Side-chain swaps in a minibinder against a SnoaL-like protein

The target was a SnoaL-like domain-containing protein from Paracoccaceae.

Target sequence: MRHRDLIDAFYRAYNAGQAEAAVALYAGDGCHVEAASGQARQGHEALLKGLRGFLGMLDGLRFEIARPVRAGAKVVVPYVMHGVMTRDLGAMQARGQIIALHGVHLFEIADGRIVQTTDFWDIDEFKAQVAA

Starting binder sequence: SKKEDKELFKLLFILLKAYSSLKNENIKNIVMQDIKSIIKKLKKKGLFDEDFLEVFEEIEEEDKKNKDDDDDFEILTAEEFKELIKEL

Predicted starting complex, target first:
């Protein structure tokens, strides 16, 4: 699969809440990393579990992306994650807050599959929007 | 190896773009730690000097060869890298 087709399919699956479709784009030993914590989920089972939880987090969850930037097999995609907070997230209480979180995904691609995604976003931005 | 060195430069370049695309200080600082680590590795190899631009020109040319006419990627250039590194 071409690199651009992988990126488009990834966000199409994300924006449709289709965790299995998104995970299918990864290599069998592919992983996702949260840059702030360094926590990683490796392999399809761990990816699917994490993504099902994540994609169900906000009502109407949708990624709006800027033009992808490429250097070889590495792609950076600046994004805004939109959604509405209708369910509590731990101690953070839902009141219908509008979420528009700025971040970046880094993709590493090999043999027509995603080897790694790394997600860069700021918890303080999210907390501020939840508190509003 | 020379191939491994090119991969470090590709990683550095893309992380600099990620850094410039982020808005918020906490996550930018985390990306900067990774950037500094890669710069330190390149300096130990004697590869972080004015001549490193030749490596980026090679990477840019490889990316242009692999670009499909209907691909909508921004391709990072050696000139963009030079400007991004000045901000460090």

All structures and outcomes described here were predicted by computer, and none was measured in a laboratory.

The first candidate carried the swap F73S. In a binder loop, F73 had rested against target H3, R4, P68, R70 and V75, its backbone hydrogen-bonded to R67. Computed binding went down. Of those partners serine kept only P68 and R70, suggesting that a large ring was needed to span this patch.

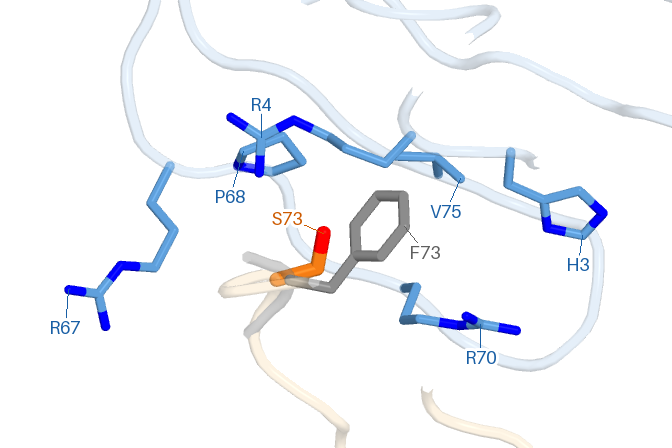
F73S beside target H3, R4, R67, P68, R70 and V75, with the old side chain gray, the new one orange and target residues blue. Here and below, any dashes link polar atoms that lie close in one sampled model; the text goes by what most predictions agree on, which may be fewer bonds.

K23L replaced a binder loop lysine that lay against target H102. The predicted effect was negative. Leucine only grazed H102, perhaps because it lacked the reach of lysine.

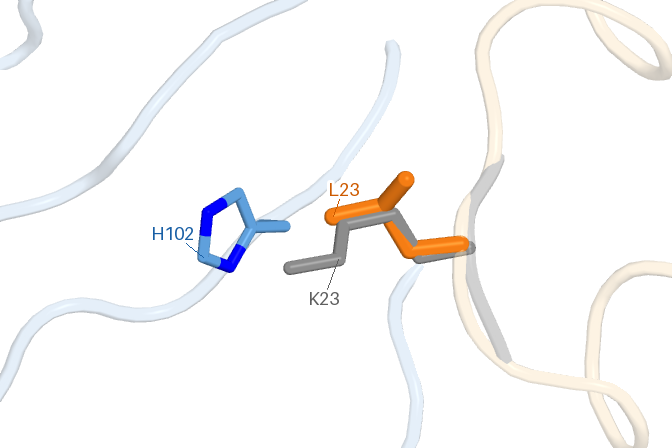
K23L with target H102.

In the binder's second helix, I27Y changed a residue seated against target A36, F120, W121 and D122. Computed binding fell sharply. Tyrosine found no stable contact with the target, and its ring was probably too bulky for the site.

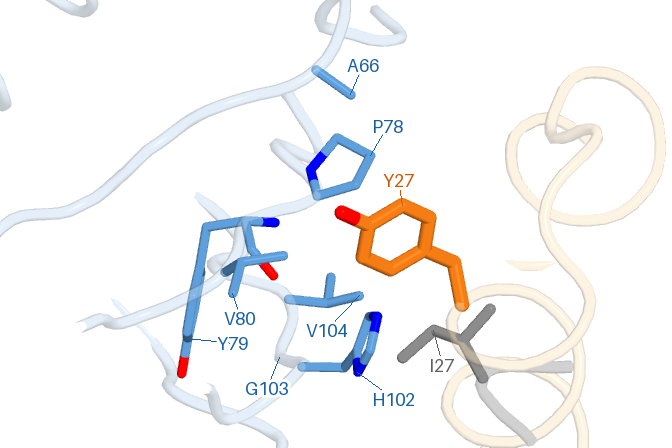
I27Y, with the old binder overlaid on the new pose, near target P78, H102, G103 and V104.

I27K put lysine in the same seat beside target F120 and W121. The predicted effect was strongly negative. The binder could no longer be placed reliably, plausibly because burying a charge against this largely nonpolar surface was costly.

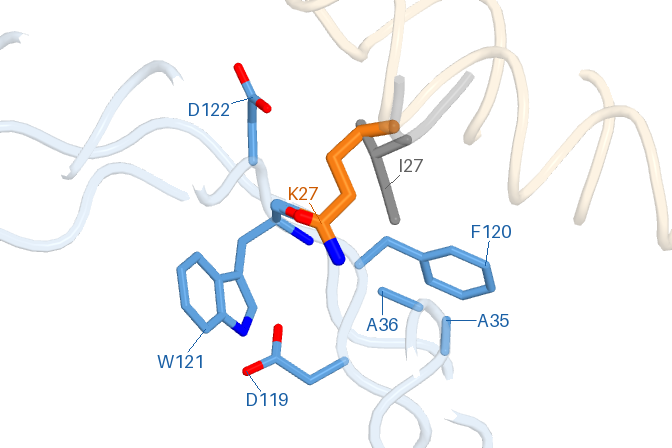
I27K with target A36, F120, W121 and D122.

L15G removed a side chain in the binder's first helix that only brushed target L106 and F120. Computed binding decreased. Glycine held no lasting contact, and its flexibility may also have destabilized the helix.

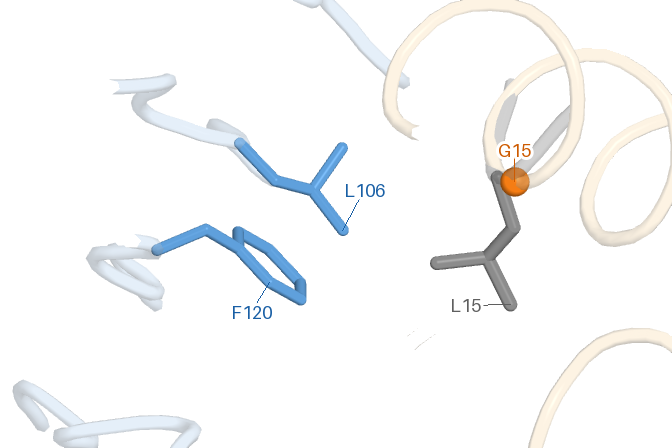
L15G with target L106 and F120.

The next candidate, I75E, altered a binder loop residue in marginal contact with target R70. Its predicted effect was negative. Glutamate formed a salt bridge with R70, but binder L22, K23 and I27 lost touch with target F120, H102 and A36, respectively. The new charge pair apparently did not repay the lost packing.

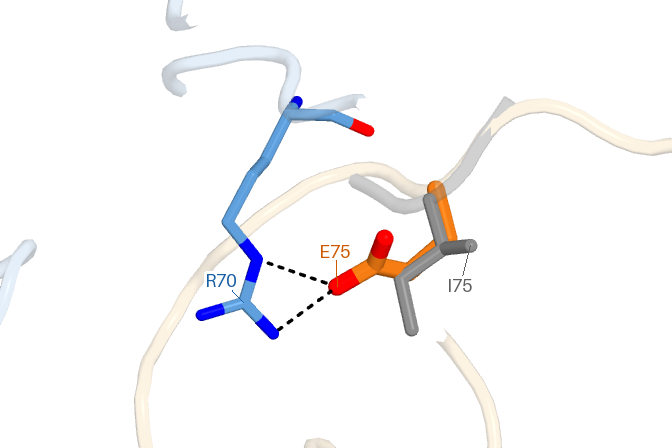
I75E with target R70.

N26Y replaced an asparagine in the binder's second helix that hydrogen-bonded to target D124. Computed binding dropped steeply. Tyrosine lay against target D122 without that bond, and binder L22, K23 and I27 again lost contacts. A small polar side chain seemed better suited to this acidic edge.

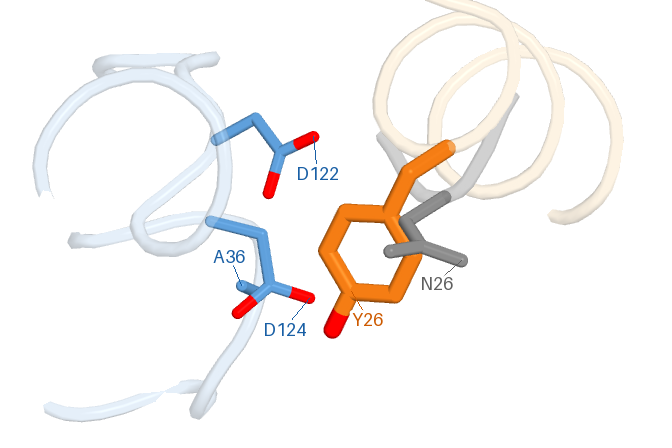
N26Y with target A36, D122 and D124.

I27L, also made on the starting design, exchanged the isoleucine touching target A36, F120, W121 and D122 for its isomer. Computed binding went up, and this became the best design so far. Leucine kept F120 and W121 and traded A36 and D122 for target H102 and G103. Binder L11 and I14 gained contacts, while S21 and L22 lost some. The site appeared to prefer a medium-sized aliphatic group, with leucine's branching the better fit.

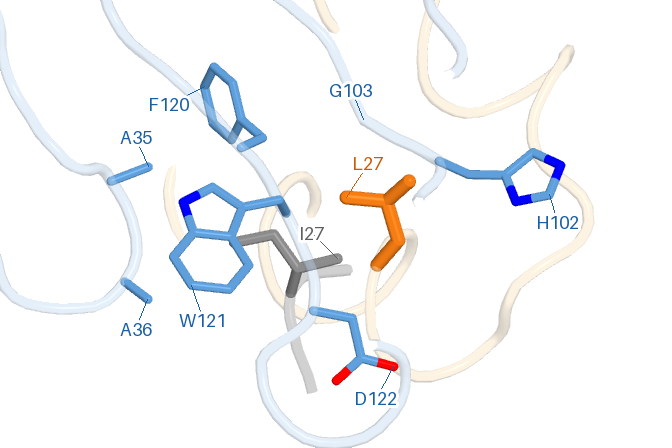
I27L with target A36, H102, G103, F120, W121 and D122.

On that background, N26I and D72V were tested together. Binder N26 now hydrogen-bonded to target D122, and binder loop residue D72 formed salt bridges with target R4 and R67. The pair had a large negative predicted effect. I26 scarcely reached target D124, while V72 leaned on R4 and bonded to R67 through its backbone. Lost polar pairing was a likely cause, but the two swaps' shares could not be separated.

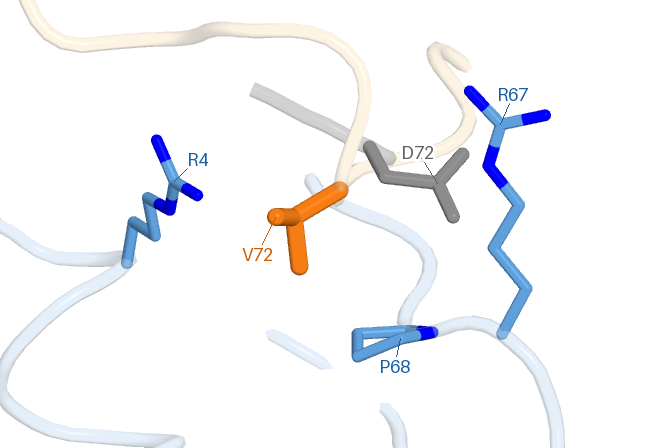
D72V with target R4, R67 and P68.

K10R and I14V came together in the binder's first helix, where K10 touched target K74 and I14 touched target V69, R70, K74, V75 and V76. Computed binding rose, and both swaps joined I27L in the best design so far. R10 moved onto target A71, and V14 gained A71 while giving up V75. Binder L11 and A18 also reached target E108 and V104, respectively. The helix may have settled more snugly on the target's strands, although neither swap could be credited alone.

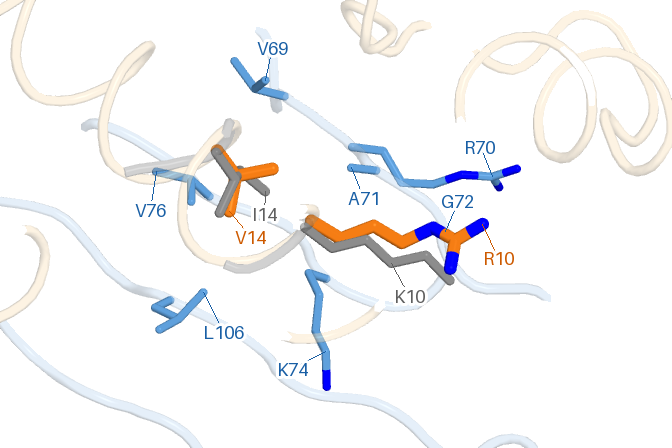
K10R and I14V with target V69, R70, A71, K74 and V76.

D68E lengthened a binder loop residue that had no consistent target contact at this stage. Computed binding was essentially unchanged, and the swap was not kept. Glutamate made a salt bridge with target R2, which may have been too exposed to water to add much.

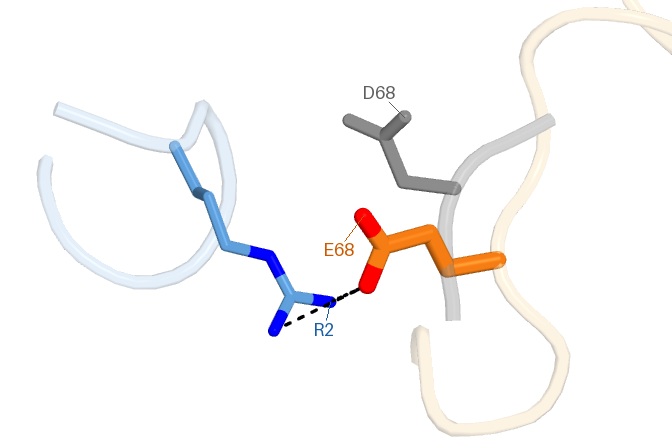
D68E with target R2.

In the same binder loop, D71S replaced another aspartate lacking a regular partner. The predicted effect was neutral, so D71 stayed. The serine backbone hydrogen-bonded to target R67, and binder D70 paired with target R70. These contacts did not explain the absence of a gain.

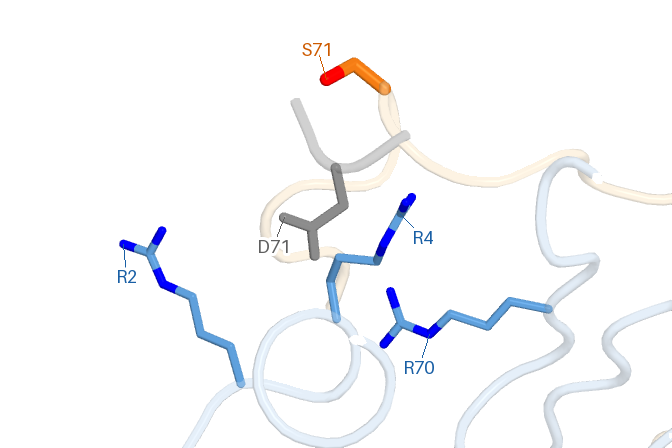
D71S with target R2, R4 and R70.

V31G removed a side chain in the binder's second helix that pressed against target F120. Computed binding went down by a wide margin. Glycine made no persistent contact, and binder N26 lost its hold on target D122. Uncovering F120 and loosening the helix could both have contributed.

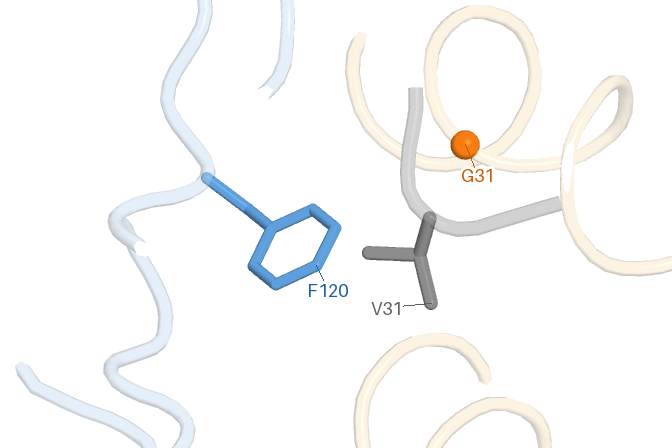
V31G with target F120.

N26R changed the binder asparagine bonded to target D122. The predicted effect was negative. Arginine touched D122 and formed a salt bridge with target D124, but the hydrogen bonds to D122 from binder positions 24 and 26 both vanished. As with the earlier replacements here, the compact amide seemed to fit better, even against a complementary charge.

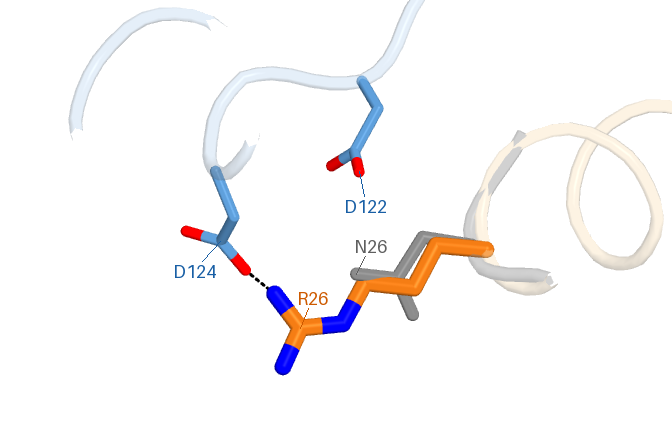
N26R with target D122 and D124.

E74Q neutralized a binder loop residue that touched target V69 and shared backbone hydrogen bonds with target P68 and R70. The predicted effect was positive, and the swap was added to the best design so far. Glutamine preserved those contacts, lay along target R67 and hydrogen-bonded to its backbone. Unlike glutamate, its side chain could donate a hydrogen bond, which probably explained the gain.

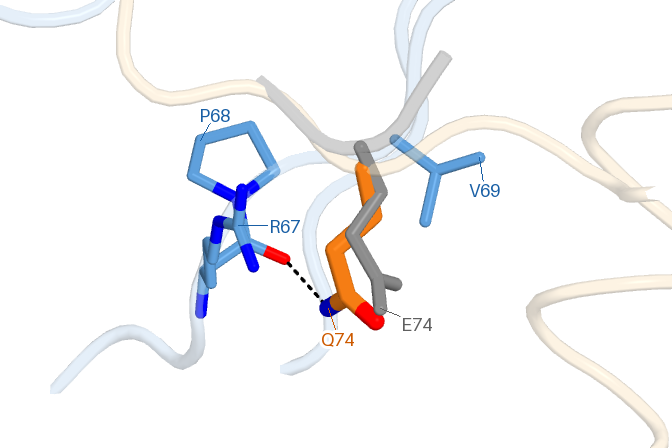
E74Q with target R67, P68 and V69.

D72S replaced the binder aspartate that formed a salt bridge with target R67. Computed binding declined. Serine touched and hydrogen-bonded to target R4 instead. A negative charge appeared useful beside these arginines, consistent with the candidate that included D72V.

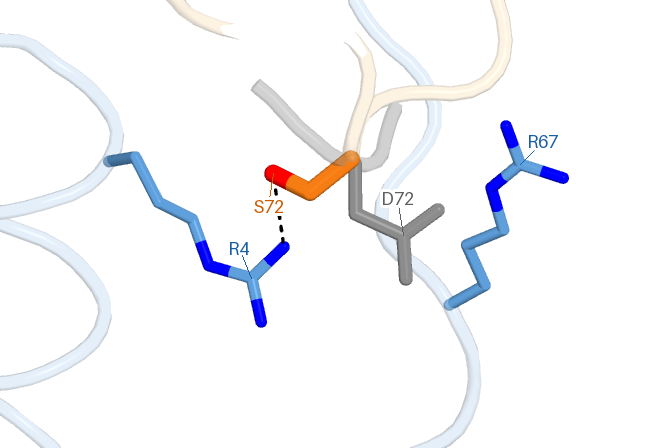
D72S with target R4 and R67.

N24R altered a binder loop asparagine that hydrogen-bonded to target D122. Computed binding stayed about level, and N24 was retained. Arginine reached target H102 and formed a salt bridge with target E125, possibly an even trade for the original bond.

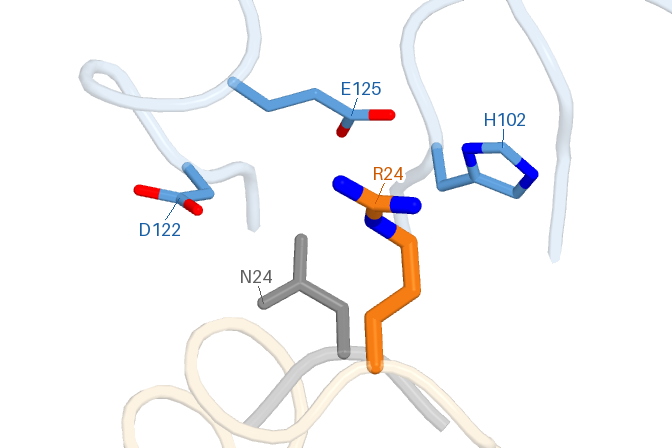
N24R with target H102, D122 and E125.

D68E was tried again with Q74 in place, where binder D68 lightly touched target R2. The predicted effect was negligible, and the swap was left out. Glutamate contacted target R2 and H3 and bonded to the H3 backbone, again suggesting that contacts from this position mattered little.

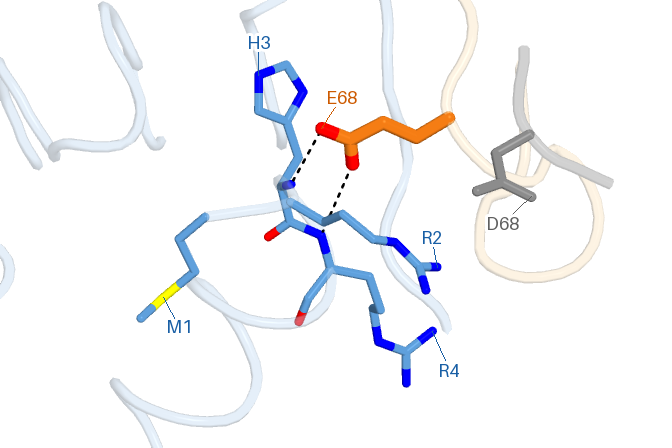
D68E with target M1, R2, H3 and R4.

S21L enlarged a serine in the binder's first helix that skimmed target P78. Computed binding hardly moved, and serine remained. Leucine made only glancing contact with target V69, so it presumably buried little extra surface.

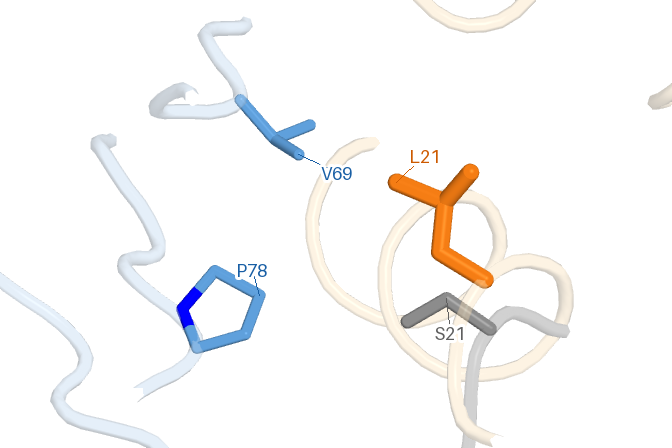
S21L with target V69 and P78.

The best design overall combined K10R, I14V, I27L and E74Q. Its computed binding was far above that of the starting design, and its interface was predicted with confidence.

Final binder sequence: SKKEDKELFRLLFVLLKAYSSLKNENLKNIVMQDIKSIIKKLKKKGLFDEDFLEVFEEIEEEDKKNKDDDDDFQILTAEEFKELIKEL

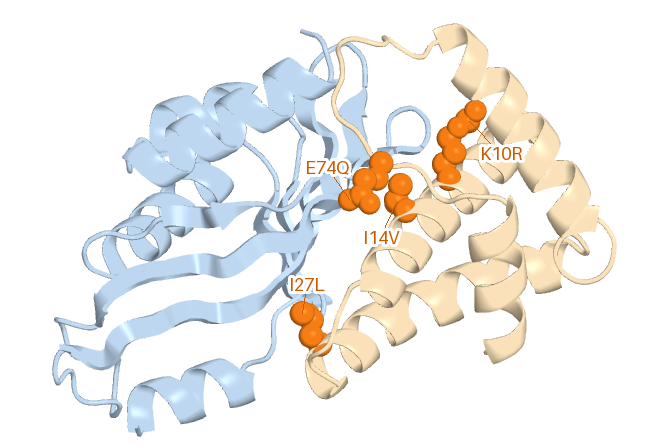
The final complex, with the target pale blue, the binder pale orange and side chains that differ from the start as orange spheres.

Taken together, the predictions favored aliphatic side chains against the target's strands. Binder position 27 did best as leucine against target H102, G103, F120 and W121, with binder L15 and V31 also covering F120. In the first helix, R10 and V14 were favored as a pair beside target A71. The binder's C-terminal loop did best with an aromatic F73 spanning target H3, R4, P68, R70 and V75, an acidic D72 facing target R67, and a neutral amide at Q74 reaching the R67 backbone. Beside target D122, the preference was for a small hydrogen-bonding residue, binder N26.

The predictions disfavored tyrosine or lysine at binder position 27, glycine at helical positions 15 and 31, larger residues at 26, leucine at 23, and serine at 72 or 73. New salt bridges from positions 24, 26, 68 and 75 were neutral or harmful, so computed binding favored close-fitting shapes and well-placed hydrogen bonds over additional charge pairs.